A methionine, with its long, flexible, hydrophobic side chain, sits on a helix near the N-terminus of ferrous iron transport protein A from Peptoniphilus. This small protein is our target, and the surrounding site mixes nonpolar, acidic and basic residues.

Target sequence: MLSLIMAPLNINFKVFKVKSLRNSDVTESHLANLGFVKGAIIKVISENDGNLIVSIKDARVAIGKDIAKKILVEEM

The binder is a 120-residue nanobody that begins with no reliable placement on the target.

Starting sequence: EVQLLESGGGEVQPGGSLRLSCAASGFTVSNHKMSWYRQAPGKQREWVSVILLNGDTDYAESVKGRFTISRDNAKNTLYLQMSSLRAEDTAVYYCARIYTDPGRKARFSWGQGTLVTVKP

Structure prediction before any mutation:
Amino acid sequence: MLSLIMAPLNINFKVFKVKSLRNSDVTESHLANLGFVKGAIIKVISENDGNLIVSIKDARVAIGKDIAKKILVEEM
Amino acid sequence: EVQLLESGGGEVQPGGSLRLSCAASGFTVSNHKMSWYRQAPGKQREWVSVILLNGDTDYAESVKGRFTISRDNAKNTLYLQMSSLRAEDTAVYYCARIYTDPGRKARFSWGQGTLVTVKP
């Protein structure tokens, strides 16, 4: 199990949980609506100017490093 | 053969500074997410800092503002500059690379660690 910020690019992982988002501009419900929920398949596509571009629910979403380090993933 | 060799650990007074180095061989540092972890006696290994492929960095909240991760691609070496050291920073510090093995599984390469002791 590892933080998404540590995940190798272009490898599928499964979301294990999203840690507390205190000190963040983004709510847990907003992330859940984007698909960041336990069991979702996620892949880091690229890193761009302080953001990670991830593939989740067949969509590409940019998330900041602070959010990425709070998303825990596990190997499939 | 991949190797990660940490150095620069030692004893330091509270408020002091140390610079850790991690000389890498068998792979190119800039092609991987590189990180520092630490493990205090009796505790689980914990993440300290990461440098991303594009050079962006991030830190655990407990060290943000005091530690700086960097790399020198010409020397294939990762660094951790530590300042304003506290007793709770006492730990063995490990350099880490995450990579993908042929079975498409994420793996960690770890160094042997370097001990940092902040005296009371």
């Amino acid at each position: 199990m590892l933080s998404l910020i540590m995940a190798p690019l272009n490898i599928n992982f499964k979301v294990f949980k999203v840690k507390s988002l205190r000190n963040s501009d983004v709510t847990e419900s907003h992330l859940a609506n984007l698909g960041f929920v336990k069991g979702a398949i996620i892949k880091v596509i690229s890193e761009n100017d302080g953001n990670l571009i991830v593939s989740i629910k067949d969509a590409r979403v940019a998330i900041g490093k602070d959010i990425a380090k709070k998303i825990l993933v596990e190997e499939m | 053969e991949v190797q990660l060799l940490e150095s620069g650990g030692g004893e330091v007074q509270p408020g002091g500074s140390l610079r850790l180095s991690c000389a890498a061989s068998g792979f190119t540092v800039s092609n991987h997410k590189m990180s520092w972890y630490r493990q205090a006696p009796g505790k689980q290994r914990e993440w300290v800092s990461v440098i991303l492929l594009n050079g962006d960095t991030d830190y655990a909240e407990s060290v943000k503002g005091r530690f700086t991760i960097s790399r020198d691609n010409a020397k294939n070496t990762l660094y951790l500059q530590m300042s304003s050291l506290r007793a709770e920073d006492t730990a063995v510090y490990y350099c880490a690379r995450i990579y993908t093995d042929p079975g498409r599984k994420a793996r960690f390469s770890w160094g042997q660690g370097t001990l940092v002791t902040v005296k009371p």

All structures and binding outcomes here are predictions, with no affinity measurements behind them. Each trial changes the best design so far, called the template, and is compared with it. Numbering is sequential along each chain, without an antibody scheme.

## Trial 1: Asn54Gly and Asp56Tyr

Both changes fall in the binder's CDR2, which has no dependable contacts yet. The predicted effect is strongly positive, and this becomes the template. Gly54 and Tyr56 make backbone hydrogen bonds to target Asp49, while Tyr56 lies against target Ile5, Asp49 and Lys65 and hydrogen-bonds to Lys69. Glycine's flexibility, the new ring or both may be responsible.

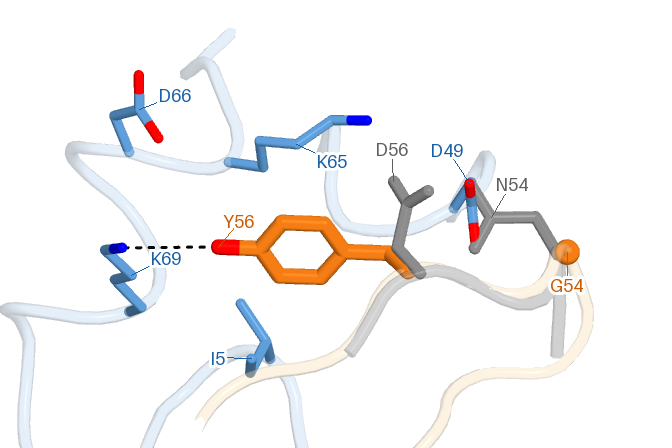
Asn54Gly and Asp56Tyr near target Ile5, Asp49, Lys65 and Lys69 (blue), with old side chains gray, new ones orange and the old binder overlaid on the new pose. Only one of the repeated predictions is pictured each time, with dashes for its possible hydrogen bonds; the discussion ignores those that don't recur across predictions.

## Trial 2: Leu53Pro and Tyr56Phe

In CDR2, Leu53 only grazes target Asp49, while Tyr56 has the contacts just described. A positive predicted effect carries both changes forward. Pro53 makes no stable contact, and Phe56 keeps everything but the Lys69 bond. The hydroxyl looks dispensable and proline may stiffen the loop, but their contributions cannot be separated.

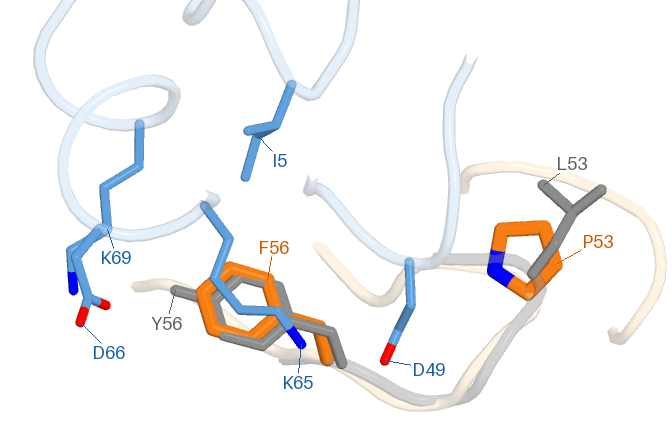
Leu53Pro and Tyr56Phe, with target Ile5, Asp49, Lys65 and Lys69.

## Trial 3: Phe56Asp

Aspartate replaces the ring resting on target Ile5, Asp49 and Lys65. The predicted effect is strongly negative. No reliable pose remains, probably because packing is lost and a negative charge faces Asp49.

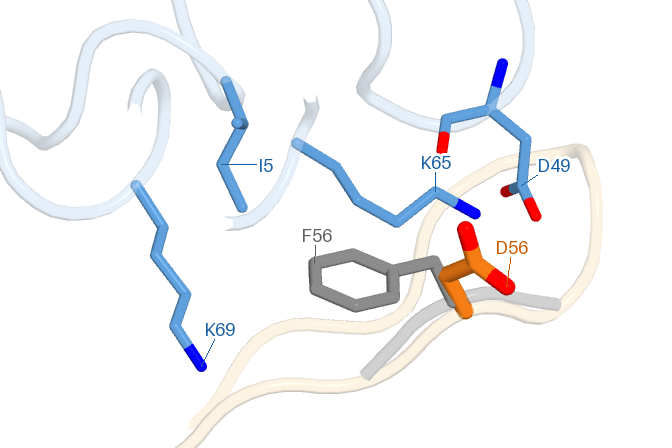
Phe56Asp overlaid on the template's pose, with target Ile5, Asp49 and Lys65.

## Trial 4: Val50Trp and Arg104Leu

CDR2's Val50 sits against target Met6, and CDR3's Arg104 brushes target Asn10 and Ile11. Together the changes have a large negative predicted effect. Trp50 reaches Ile5, Met6 and Lys69, and Leu104 grazes Ile11, but the binder's framework residues Tyr37 and Trp47 lose Met6. The bulky tryptophan may crowd them out, though neither change is tested alone.

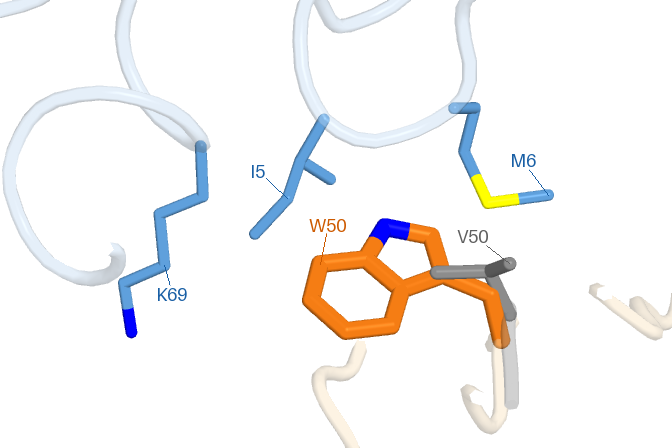
Val50Trp, with target Ile5, Met6 and Lys69.

## Trial 5: Gly54Ser

Gly54, which has a backbone hydrogen bond to target Asp49, gains a small side chain. The predicted effect is sharply negative. Ser54 bonds to target Glu47 instead; binder Lys33 loses its salt bridge to Glu47, and binder Leu52 and Gly55 let go of Asp49. Serine seems to rearrange a turn that suits glycine.

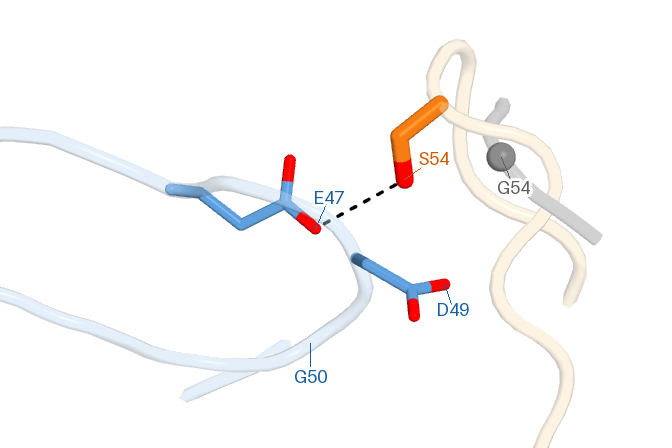
Gly54Ser, with target Glu47, Asp49 and Gly50.

## Trial 6: Phe56Tyr and Ile98His

Phe56 covers target Ile5, Asp49 and Lys65, while CDR3's Ile98 touches target Met6 and Pro8. This pair's predicted effect is strongly negative. The binder has no convincing placement. Since tyrosine is accommodated in trial 1, suspicion falls on the polar histidine facing a nonpolar patch.

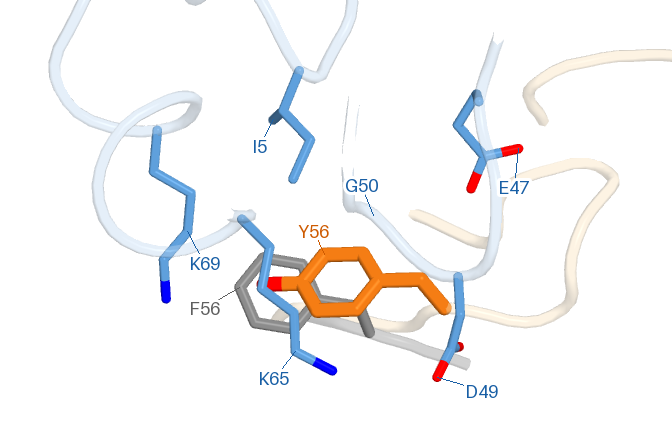
Phe56Tyr, with target Ile5, Asp49, Lys65 and Lys69.

## Trial 7: Lys105Ser and Ala106Pro

Within CDR3, Lys105 skims target Ile11 and Ala106 rests on target Pro8. A large negative predicted effect follows. Neither new residue holds a contact, the pose shifts, and binder Lys33 and Gly55 lose hydrogen bonds to target Ala7 and Asp49, respectively. Proline may distort the loop, although serine could contribute.

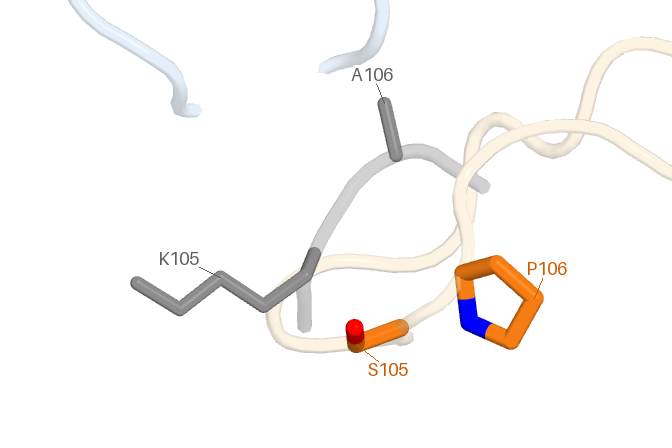
Lys105Ser and Ala106Pro, with the old binder overlaid on the new pose.

## Trial 8: Lys33Gln

CDR1's Lys33 hydrogen-bonds to the target backbone at Ile5 and Ala7, lies along Ile5 and Met6, and forms a salt bridge with Glu47. With glutamine, the predicted effect is strongly negative. The pose becomes uncertain, suggesting that a shorter, neutral side chain cannot do all these jobs.

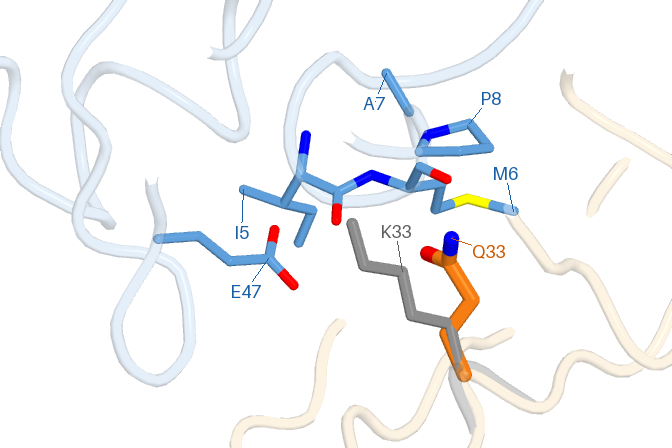
Lys33Gln overlaid on the template's pose, with target Ile5, Met6, Ala7 and Glu47.

## Trial 9: Phe56Met

Methionine takes over from the ring against target Ile5, Asp49 and Lys65. The predicted effect is heavily negative. No dependable pose emerges, so hydrophobicity alone seems insufficient; a flat, rigid surface probably matters.

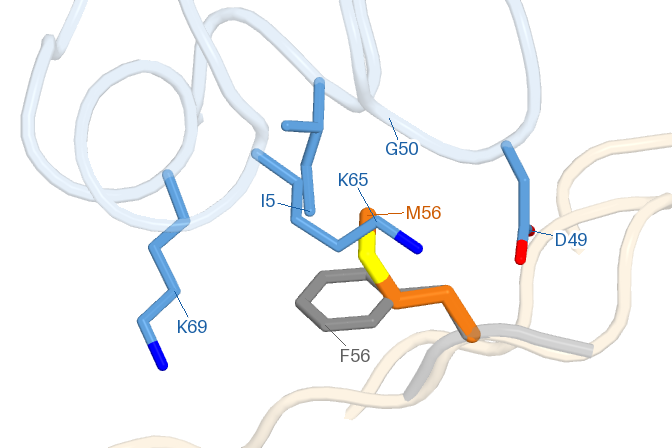
Phe56Met overlaid on the template's pose, with target Ile5, Asp49 and Lys65.

## Trial 10: Gly54Ser and Phe56Asp

Both outgoing CDR2 residues make backbone hydrogen bonds to target Asp49. Replacing them has a strongly negative predicted effect. The binder cannot be placed reliably. Each change is damaging alone, and neither appears to compensate for the other.

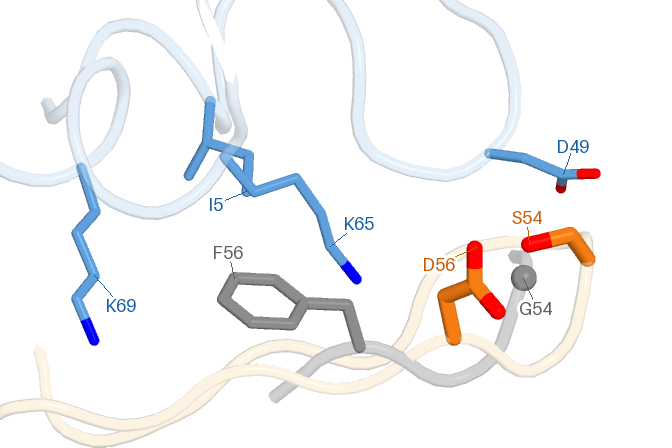
Gly54Ser and Phe56Asp, with target Ile5, Asp49, Lys65 and Lys69.

## Trial 11: Ser35Tyr and Leu52Phe

CDR1's Ser35 lightly touches target Met6, and CDR2's Leu52 leans on target Asp49. For this pair, the predicted effect is very negative. No trustworthy pose results, perhaps because one or both rings are too large for the available space.

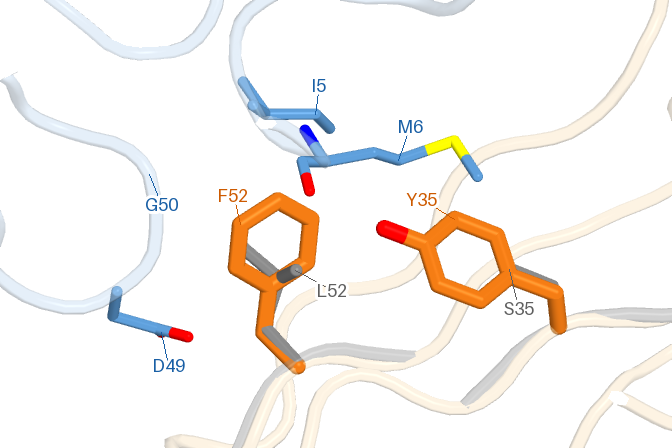
Ser35Tyr and Leu52Phe overlaid on the template's pose, with target Ile5, Met6 and Asp49.

## Trial 12: His32Tyr

His32 in CDR1 has no persistent contact with the target. The predicted effect of tyrosine is positive, and it joins the template. Tyr32 has no persistent contact either, so the interface does not explain the gain. It might help position neighboring Lys33.

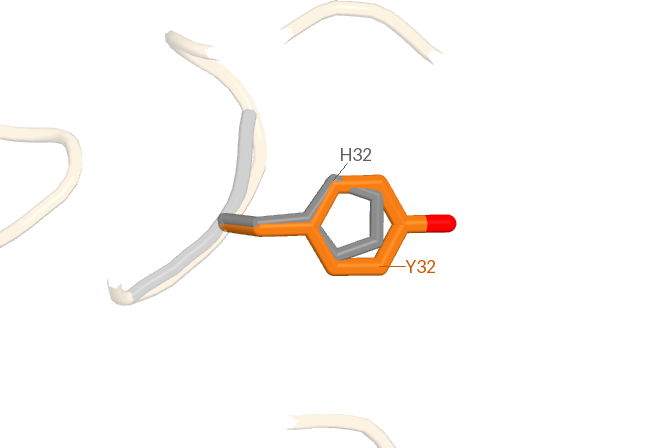
His32Tyr, with no target residue close enough to draw.

## Trial 13: Gly54Asn and Phe56Asp

The starting residues return at two positions bonded to target Asp49, removing a ring that now also touches target Lys69. The predicted effect is strongly negative. The pose is again unreliable, suggesting that binder Pro53 and Tyr32 cannot make up for this pair.

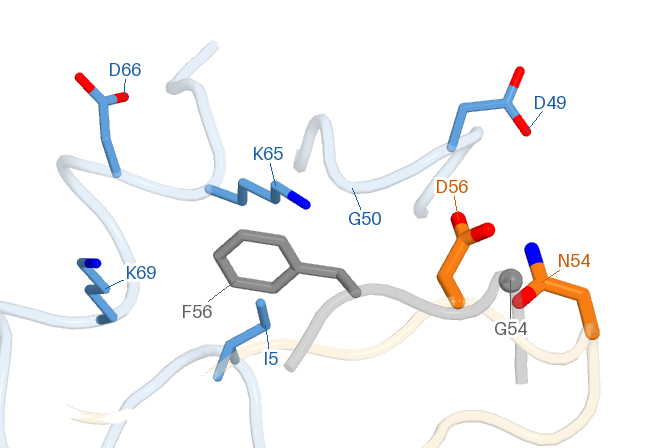
Gly54Asn and Phe56Asp, with target Ile5, Asp49, Lys65 and Lys69.

## Trial 14: Ile98Leu

CDR3's Ile98, against target Met6 and Pro8, becomes its isomer. The change has a large negative predicted effect. Leu98 keeps both contacts, but binder Lys33 loses its salt bridge to target Glu47 and binder Tyr37 loses Met6. Moving the side chain's branch may disturb the surrounding fit.

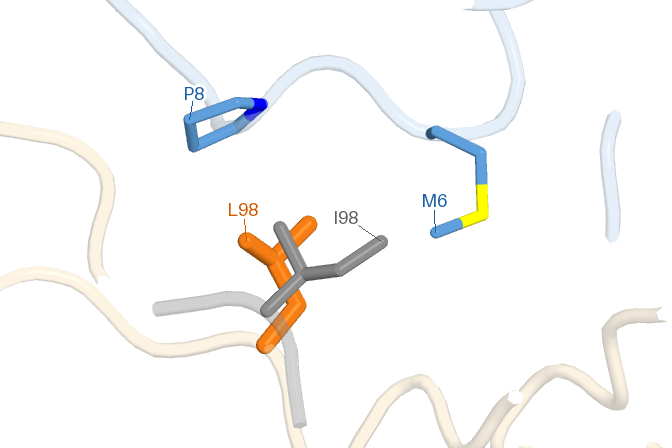
Ile98Leu, with target Met6 and Pro8.

## Trial 15: Lys33Ile and Gly55His

Lys33 links target Ile5, Met6, Ala7 and Glu47, while CDR2's Gly55 makes a backbone hydrogen bond to target Asp49. Here the predicted effect is severely negative. No clear pose survives. Isoleucine cannot supply lysine's polar bonds and histidine may strain the turn, so either could be responsible.

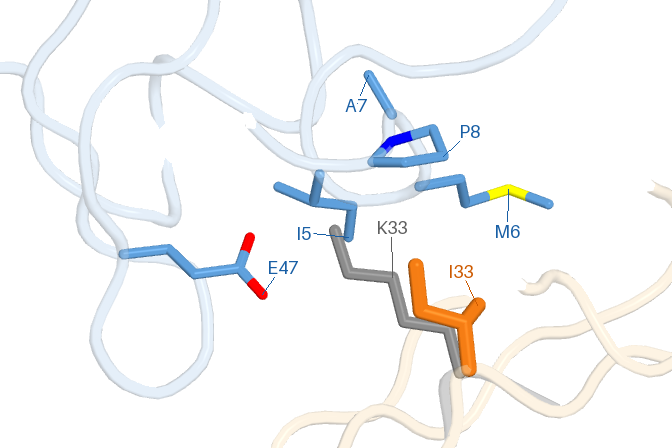
Lys33Ile overlaid on the template's pose, with target Ile5, Met6, Ala7 and Glu47.

## Trial 16: Leu52Val

CDR2's Leu52 now contacts both Ile5 and Asp49 of the target. Shortening it has a strongly negative predicted effect. Val52 retains only Asp49, and binder Asp58 loses its salt bridge to target Lys69. Valine probably lacks the reach to seat the loop.

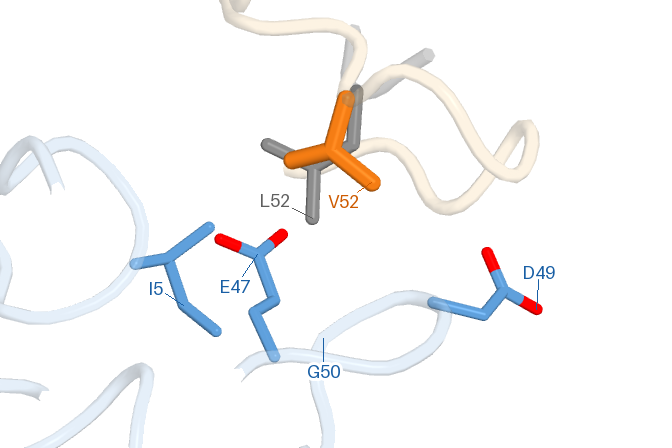
Leu52Val, with target Ile5, Glu47, Asp49 and Gly50.

## Trial 17: Asp58Leu

Asp58 in CDR2 lies against target Lys69 and pairs with its charge. The predicted effect is negative. Leu58 preserves the packing but cannot form the salt bridge, and binder Lys33 loses its packing against target Ile5. The charge pair likely adds useful support.

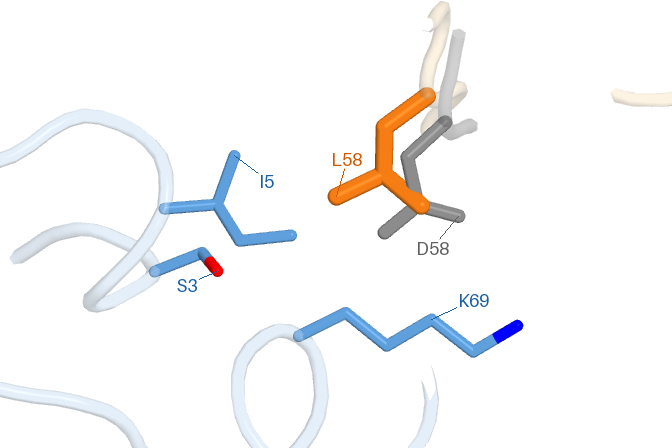
Asp58Leu, with target Ser3, Ile5 and Lys69.

## What the predictions favor

The best design comes from trial 12 and carries His32Tyr, Leu53Pro, Asn54Gly and Asp56Phe. Relative to the start, the predicted effect is strongly positive, and the interface is modelled with confidence.

Final sequence: EVQLLESGGGEVQPGGSLRLSCAASGFTVSNYKMSWYRQAPGKQREWVSVILPGGFTDYAESVKGRFTISRDNAKNTLYLQMSSLRAEDTAVYYCARIYTDPGRKARFSWGQGTLVTVKP

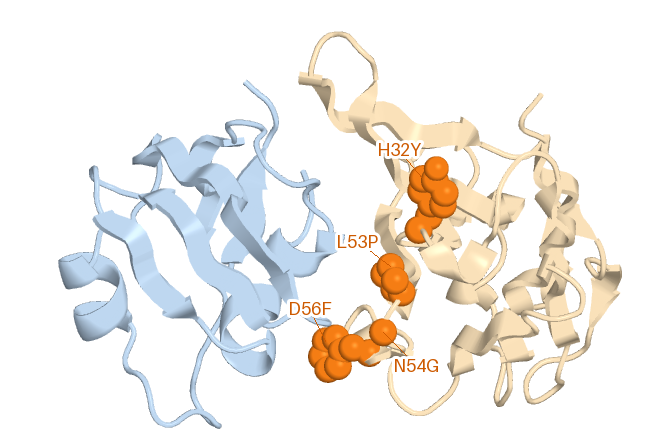
The final complex, with the target pale blue, the binder pale orange and side chains that differ from the start as orange spheres.

The predictions favor a CDR2 turn in which Gly54, Gly55 and Phe56 make backbone hydrogen bonds to target Asp49. Binder position 56 calls for an aromatic ring against target Ile5, Lys65 and Lys69, and position 52 for leucine's reach. Opposite charges flank this turn: binder Lys33 pairs with target Glu47 while bonding to the target backbone, and binder Asp58 adds a less critical bridge to target Lys69.

Target Met6 appears to want a closely fitted hydrophobic pocket, built from binder Tyr37, Trp47, Val50 and Ile98. At the edge, binder Ala106 meets target Pro8 and Glu75, and binder Thr100 meets target Ile11. The binder's Tyr32 and Pro53 are worth keeping despite lacking steady contacts, though only Tyr32 is tested alone.

The predictions argue against adding a side chain at binder position 54, removing the ring at 56, neutralizing 33 or 58, or crowding the Met6 pocket. Even conservative swaps at 52 and 98 are predicted to be costly, so shape seems to matter here as much as chemical class.